Interviewer: The target is the fish E3 ubiquitin-protein ligase Topors, possibly just one domain: MSAIKVALQHSPKGGRHKTSKAMSAEVSPDSKCPICLDVFHNMSYLDRCLHKFCFRCILEWSKNKPECPLCKQPFRSIYHINSIYH

The starting antibody Fv, numbered sequentially along each chain, is: VH: EVQLLESGGGVVQPGGSLRLSCAASGFTISDSRMNWVRQAPGRGLEWVSAILGNGGSTYYADSVKGRFTISRDNSKNTLYLQMNSLRAEDTAVYYCAKRQVYDSSGSGFNLSQYWGQGTLVTVSS VL: DIVMTQSPLSLPVTPGEPASISCRSSQSLLNSSGALLLDWYLQKPGQSPQLLIYLASNRASGVPDRFSGSGSGTDFTLKISRVEAEDVGVYYCMQGFHSLFTFGQGTRLEIK

Folding the sequences together gives this model.
């Protein structure tokens, strides 16, 4: 593991997100992680470029490459927002 | 160590119904987006349906919407595709598929796509 | 629906030579975060499909570095720097931009 730091971002609410009701055909490219193509799980963002991923996806990515998968900008910290606080 | 095994294919007349199953092992099925993809004989791949991990939202290709229903049974770690009002154009090999982001130990990035072996559905008059 | 158009549909190649496959989408696959949500898959004869490239340019696990992907917006290219016999099969692009995924028609790569 390189010198990547993980930081917990405080949320004004508990961070629990209610899923949308019955399925729709509407597309929301911003509602999913670009790595796994699933809805964000423990959404996280990088300290410089602020790109968003599932926490686990970007954490595991960072063990091999300390660069954003999208823009290649180096990052030092992963901030994630979830229902768990310090 | 992720494995997907489809079953439930067979021959059915137009207007009939079948339920496909995809037994999953090596991961918890409710944690991942799961997909059904089909391939008609001699033809290309066609995405059919998906169910998302968190919350379980479902999506369908227009060609099957209203006739097919994707679901999962978490206690059996099994994905289903209920197919009603079958038509000749639904004849295909049906695959379930899953994007895997971690190696089998869960400690490293190892992006791959797991597919089952497929199950053949034939809709014939 | 996002239409994915591949060319060529048939690609005979001499072993050891490069190959190039194009994929064009009917709308941009660039999301607001700057991700190009385009995959490439290979289906070898008698096998289930396998992922080669994700996010337009990243190789999936175990994929040899002779495979590379590039693209922007609506135009994407898969290149094989030196084709080997094991590369025979049908190549598909797929957009993951939309919750409703769509594949290209496929490009059949064959050894001449």
């Amino acid at each position: 593991m390189s010198a990547i730091k993980v930081a917990l971002q405080h949320s004004p609410k508990g961070g629990r997100h209610k899923t949308s009701k019955a399925m729709s055909a509407e597309v929301s490219p911003d509602s999913k992680c670009p790595i796994c193509l699933d809805v964000f799980h423990n959404m996280s963002y990088l300290d410089r470029c602020l790109h968003k991923f599932c926490f686990r996806c970007i954490l595991e990515w960072s063990k091999n490459k300390p660069e954003c998968p999208l823009c290649k900008q180096p990052f030092r910290s992963i901030y994630h927002i979830n229902s768990i606080y310090h | 160590e992720v494995q997907l095994l489809e079953s439930g294919g067979g021959v059915v007349q137009p207007g009939g119904s079948l339920r496909l199953s995809c037994a999953a092992s090596g991961f918890t099925i409710s944690d991942s987006r799961m997909n059904w993809v089909r391939q008609a004989p001699g033809r290309g791949l066609e995405w059919v349906s998906a169910i998302l991990g968190n919350g379980g939202s479902t999506y369908y290709a227009d060609s099957v919407k209203g006739r097919f229903t994707i679901s999962r049974d978490n206690s059996k770690n099994t994905l289903y595709l209920q197919m009603n009002s079958l038509r000749a154009e639904d004849t295909a090999v049906y695959y379930c598929a899953k994007r895997q982001v971690y190696d089998s130990s869960g400690s490293g990035f190892n992006l791959s796509q797991y597919w089952g072996q497929g199950t053949l559905v034939t809709v014939s008059s | 629906d996002i239409v994915m158009t591949q060319s060529p549909l048939s690609l005979p190649v001499t072993p050891g030579e490069p190959a190039s496959i194009s994929c064009r989408s009917s709308q941009s696959l660039l999301n607001s975060s700057g991700a190009l949500l385009l995959d490439w898959y290979l289906q070898k004869p008698g096998q289930s499909p396998q992922l080669l490239i994700y996010l337009a340019s990243n190789r999936a696990s175990g994929v040899p570095d002779r495979f590379s992907g590039s693209g922007s917006g609506t135009d994407f290219t898969l290149k094989i720097s030196r084709v080997e016999a094991e590369d025979v099969g049908v190549y598909y692009c797929m957009q993951g931009f939309h919750s409703l995924f769509t594949f290209g028609q496929g490009t059949r790569l064959e050894i001449k």

Where does it sit?

Designer: Mainly on the target's loop from P29 to H41, and on the helix bearing E60 and W61. Every structure and outcome here is computed, and none is measured.

Interviewer: What does the first trial, heavy-chain G55D/Y102T, do?

Designer: Predicted affinity holds steady. D55 only grazes target K21, while T102 gives up the tyrosine's packing on target R56, suggesting that contact is dispensable. The starting design remains the current lead.

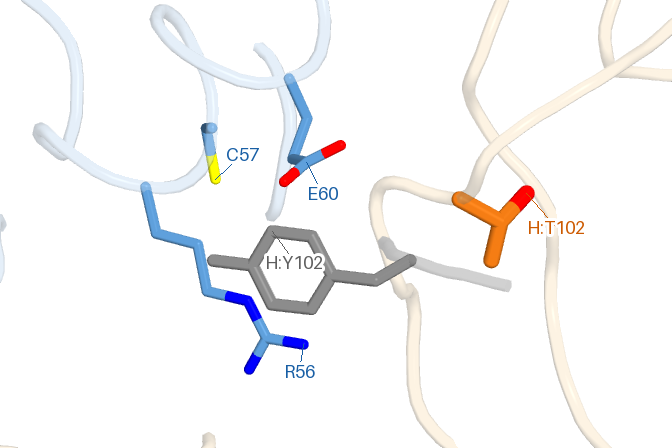
Heavy-chain Y102T near target R56, C57 and E60, with the old side chain gray, the new one orange and target residues blue. Dashes in these pictures mark polar contacts in a single prediction; the text follows the consensus of the predictions, so the two can differ.

Interviewer: And heavy-chain T58G with light-chain F97N?

Designer: Predicted binding is about the same, so neither is kept. Position 58 makes no lasting contact either way. N97 loses the packing on target P29 and a backbone hydrogen bond to K32, perhaps offset by heavy-chain R33 reaching the target's L37 backbone.

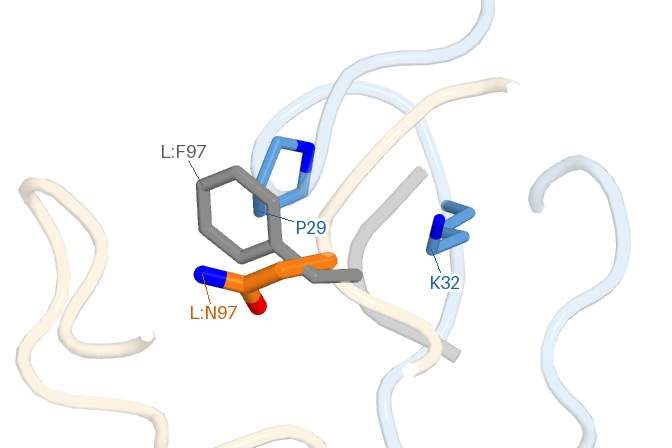
Light-chain F97N beside target P29 and K32.

Interviewer: What about heavy-chain R33N/G106D/F109M?

Designer: It is predicted to bind far more weakly. In the current lead, R33 lies against target D38, G106's backbone bonds to R56, and F109 covers I35, E60 and W61. The variant has no reliable pose, so the cause is uncertain.

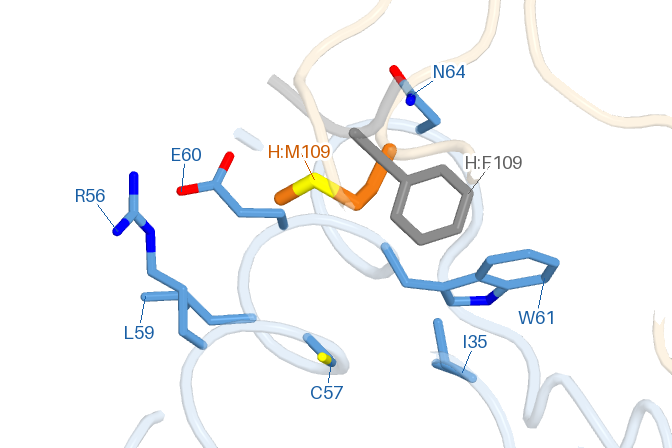
Heavy-chain F109M, laid onto the earlier design's pose, near target I35, E60 and W61.

Interviewer: Heavy-chain S57K with light-chain H98G?

Designer: Predicted affinity rises, making this the current lead. K57 brushes target S24, where serine had no stable contact. G98 keeps the backbone hydrogen bond to target K32, and neighboring S99 gains one to the V27 backbone. Glycine may let the loop settle closer, though either substitution could be responsible.

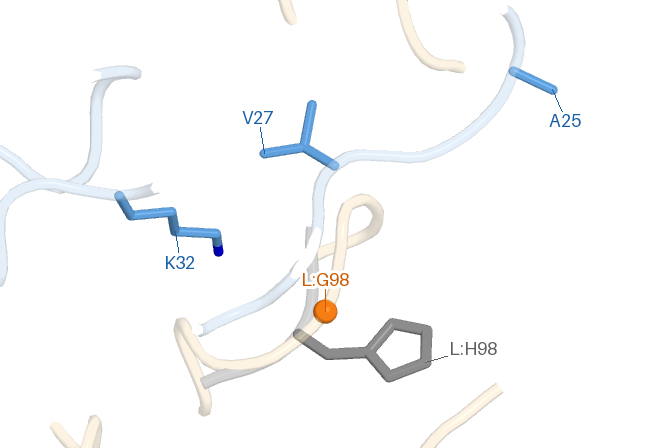
Light-chain H98G with target A25, V27 and K32.

Interviewer: How does heavy-chain Y59R with light-chain F101Y fare?

Designer: It is expected to be a weaker binder. Y59 rests on target V27 and F101 on target L37. Added polarity may suit those greasy partners poorly, but the variant's placement is too uncertain to tell.

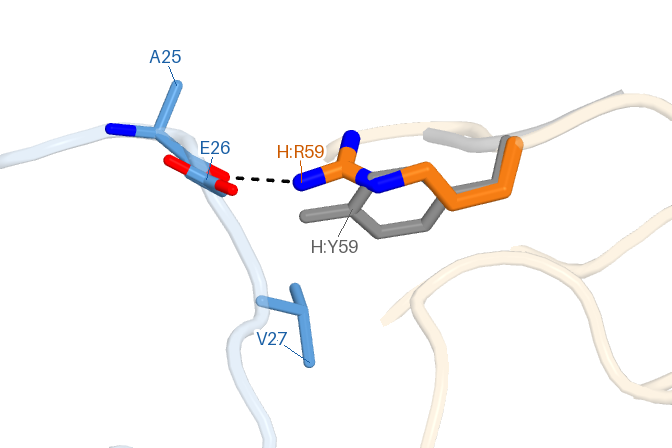
Heavy-chain Y59R near target A25, E26 and V27.

Interviewer: And light-chain S33D/L37F/F97Y?

Designer: The trio is predicted to boost binding and becomes the current lead. D33 retains serine's backbone bond to target H51, packs against it and adds a salt bridge to K52. F37 extends leucine's contact with target P34 to K32 and L37. Y97 stays on target P29, although its backbone bond to K32 goes, as does heavy-chain G108's to E60. Charge pairing and broader packing plausibly outweigh those losses.

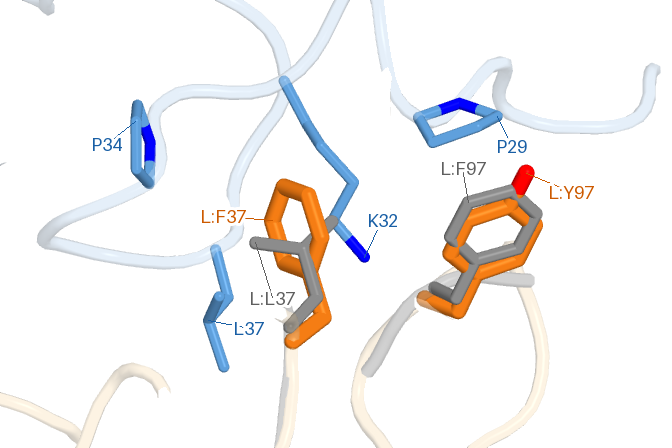
Light-chain L37F/F97Y with target P29, K32, P34 and L37.

Interviewer: What happens with heavy-chain R33Q/G108A?

Designer: Predicted affinity falls. Q33 preserves the packing and backbone bond with target D38 and removes a like charge near K32. Position 108 skims target N64 either way. These contacts don't explain the decline.

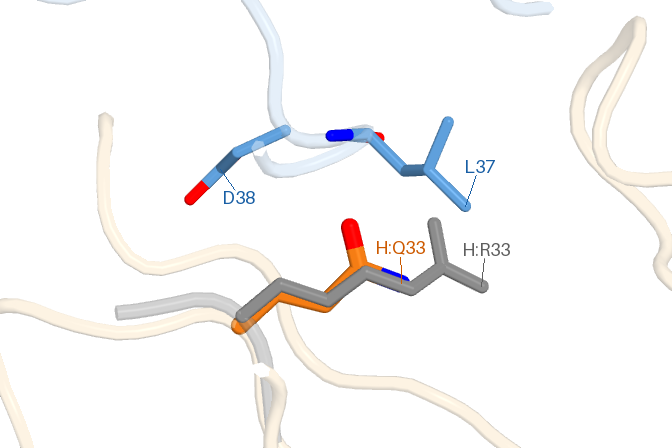
Heavy-chain R33Q beside target L37 and D38.

Interviewer: Heavy-chain V101H with light-chain A35I/F37L?

Designer: This is predicted to bind more weakly. H101 loses valine's packing on target I35 and C57. Light-chain I35 adds target P34 to its L70 contact, but reverting to leucine trades the ring's contacts for P29 alone, and light-chain D33 stops packing on H51. Lost nonpolar packing probably outweighs the gains, including heavy-chain L111 reaching target I35.

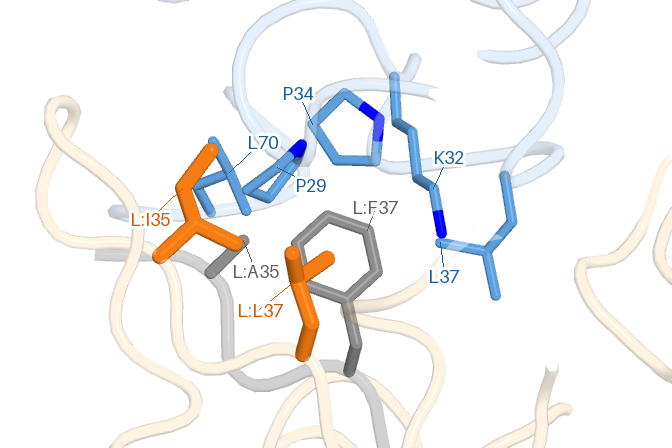
Light-chain A35I/F37L among target P29, K32, P34, L37 and L70.

Interviewer: What of heavy-chain S32F with light-chain L55Q?

Designer: Predicted binding is essentially unchanged, and the current lead stands. F32 packs on target R56, where serine merely grazed D38. Q55 keeps leucine's contact with target P34 and hydrogen-bonds to its backbone. Extra contacts need not raise predicted affinity.

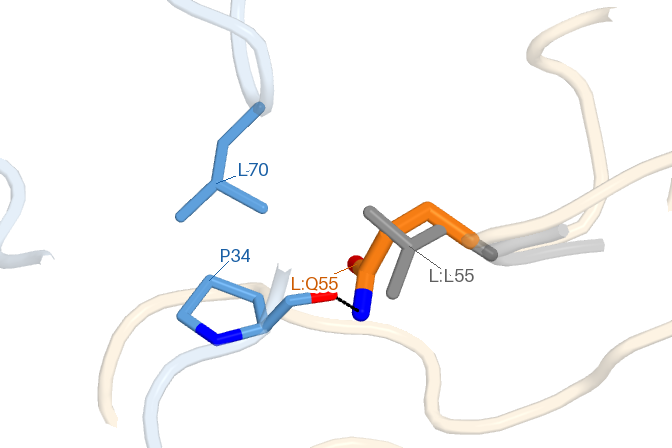
Light-chain L55Q near target P34 and L70.

Interviewer: And heavy-chain L111V with light-chain G96D?

Designer: The pair is predicted to diminish binding. Position 111 hardly meets target I35 either way. D96 keeps the backbone bond to target K32, adds a salt bridge there and touches L37. However, heavy-chain R99 loses its bond to the target's I35 backbone, while light-chain F37 and F101 leave target P34 and L37 respectively. A side chain replacing glycine may crowd this area.

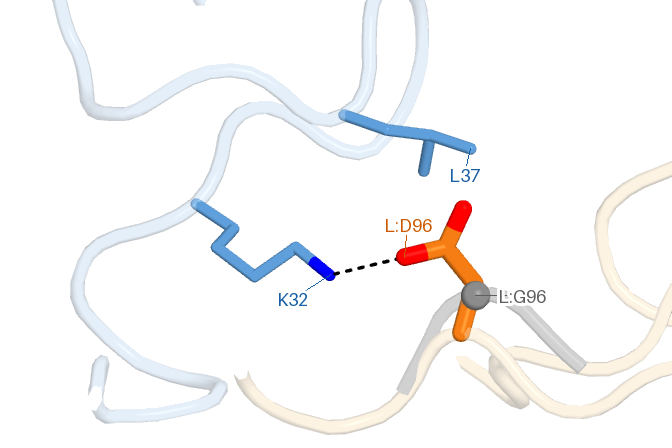
Light-chain G96D with target K32 and L37.

Interviewer: How about heavy-chain L52S/F109Y?

Designer: It is predicted to bind more tightly and takes over as the current lead. Leucine only brushed target V27, D38 and V39, whereas serine hydrogen-bonds to D38; a small hydroxyl likely suits that carboxylate. Position 109 just skims target N64 with either ring. Heavy-chain N110 gains a bond to the target's W61 backbone, while R33 loses its backbone bond to D38. Neither substitution can claim sole credit.

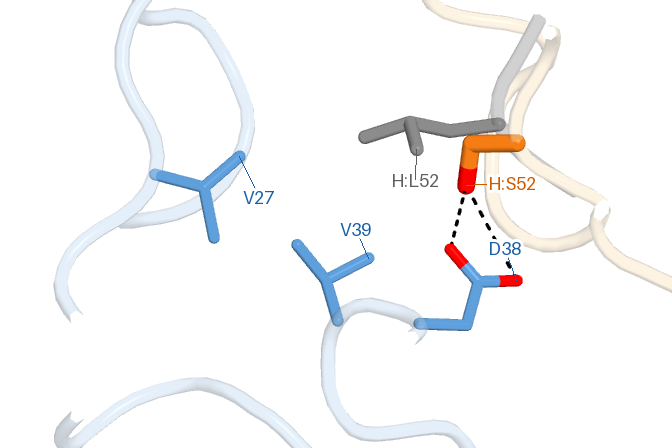
Heavy-chain L52S near target V27, D38 and V39.

Interviewer: Heavy-chain D103L with light-chain N31Q?

Designer: That is expected to be a weaker binder. L103 removes a like charge near target E60 and packs on N64. But N31 packed on target P29 and bonded to its backbone, while the longer glutamine shifts to D30 and K32. Light-chain D33 loses its K52 salt bridge and heavy-chain Y59 leaves V27, which may explain the cost.

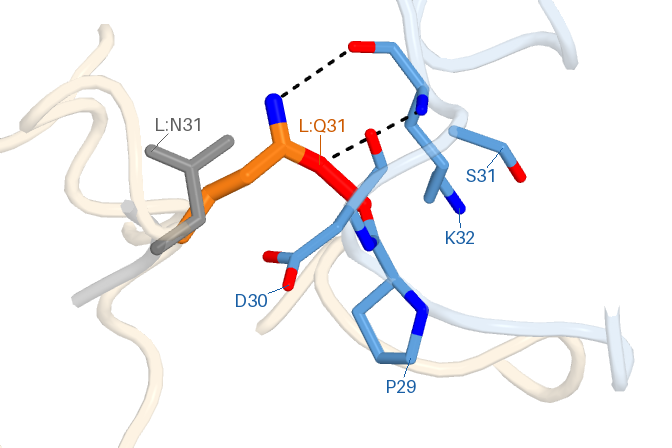
Light-chain N31Q with target P29, D30, S31 and K32.

Interviewer: And heavy-chain S52R/D103N with light-chain N31D?

Designer: Predicted affinity falls. N103 hydrogen-bonds to target E60, but R52 swaps serine's bond to D38 for packing on V39. D31 loses the bond to the target's P29 backbone and brings negative charge near D30. Heavy-chain Y59 again leaves V27. Those losses probably dominate.

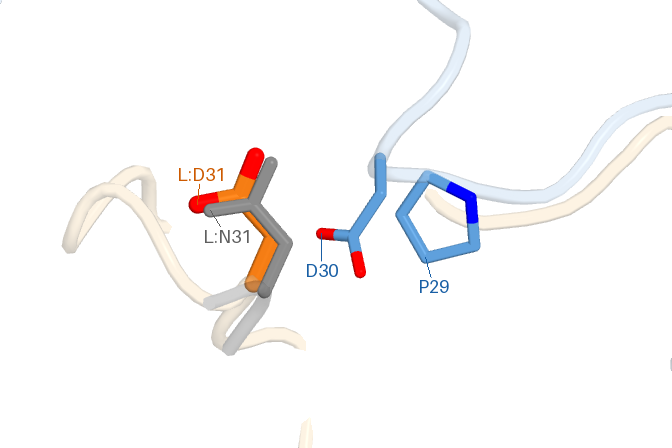
Light-chain N31D beside target P29 and D30.

Interviewer: What about heavy-chain D103K with light-chain A35M?

Designer: It is predicted to diminish binding. K103, despite its complementary charge, scarcely reaches target E60 or N64. M35 adds target P34 to alanine's L70 contact, but light-chain D33 lets go of H51, and heavy-chain N110 loses its W61 bond. As with isoleucine, bulk at 35 may displace the loop.

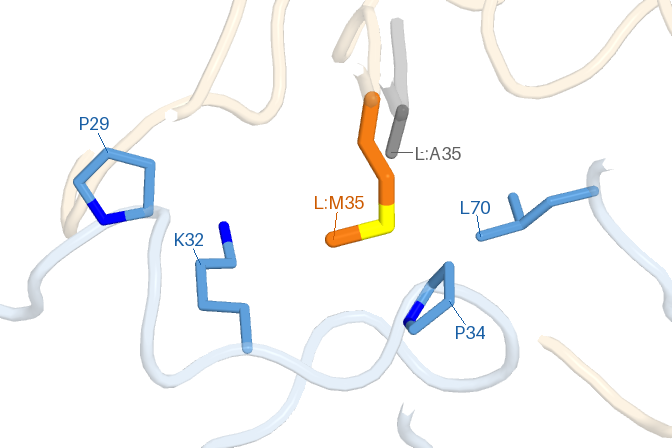
Light-chain A35M among target P29, K32, P34 and L70.

Interviewer: And heavy-chain N54L/D103E?

Designer: Predicted affinity stays level, so neither is kept. L54 surrenders asparagine's packing on target V39 and H41 and its bond to the F40 backbone, and light-chain S99 loses its V27 bond. Possibly compensating, E103 packs on target K63, heavy-chain Y109 reaches K65, and R33 regains its D38 bond.

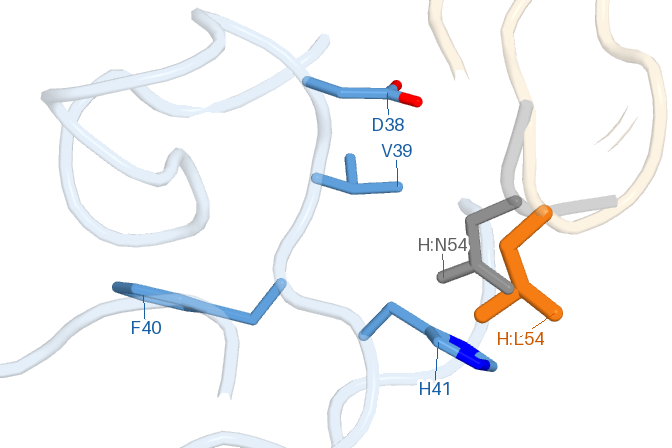
Heavy-chain N54L near target D38, V39, F40 and H41.

Interviewer: Which design comes out best overall?

Designer: The one carrying heavy-chain L52S/S57K/F109Y and light-chain S33D/L37F/F97Y/H98G. It is predicted to bind far more tightly than the start, with a confidently modelled interface: VH: EVQLLESGGGVVQPGGSLRLSCAASGFTISDSRMNWVRQAPGRGLEWVSAISGNGGKTYYADSVKGRFTISRDNSKNTLYLQMNSLRAEDTAVYYCAKRQVYDSSGSGYNLSQYWGQGTLVTVSS VL: DIVMTQSPLSLPVTPGEPASISCRSSQSLLNSDGALFLDWYLQKPGQSPQLLIYLASNRASGVPDRFSGSGSGTDFTLKISRVEAEDVGVYYCMQGYGSLFTFGQGTRLEIK

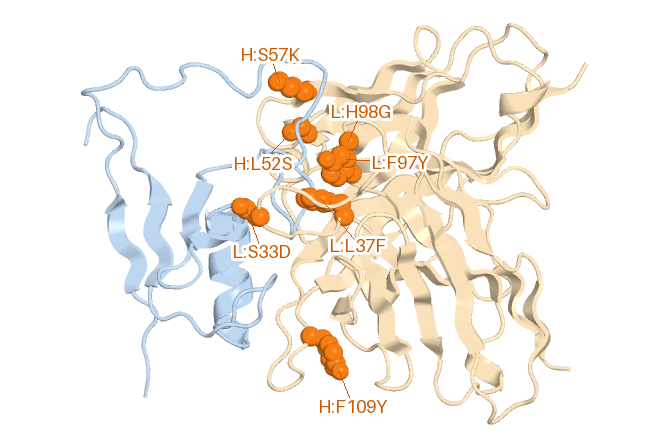
The final complex, with the target pale blue, the binder pale orange and side chains that differ from the start as orange spheres.

Interviewer: So what does this target want?

Designer: The predictions favor aromatic packing along its loop: heavy-chain Y59 on V27, and light-chain Y97 on P29, F37 on K32 and L37, and F101 on L37. They favor short polar partners at light-chain N31 for the target's P29 backbone and heavy-chain S52 for D38, plus acidic light-chain D33 for K52. On the heavy chain, R33 lies on target D38, R99 bonds to the I35 backbone, and compact V101 and polar N110 hold the helix.

They lean toward keeping light-chain 35, 96 and 98 small, and against long side chains at heavy-chain 52, acid beside target D30, or replacing heavy-chain R33. Removing the like charge near target E60 brings no predicted gain in the combinations tried. Since substitutions always come in groups, each preference is an inference.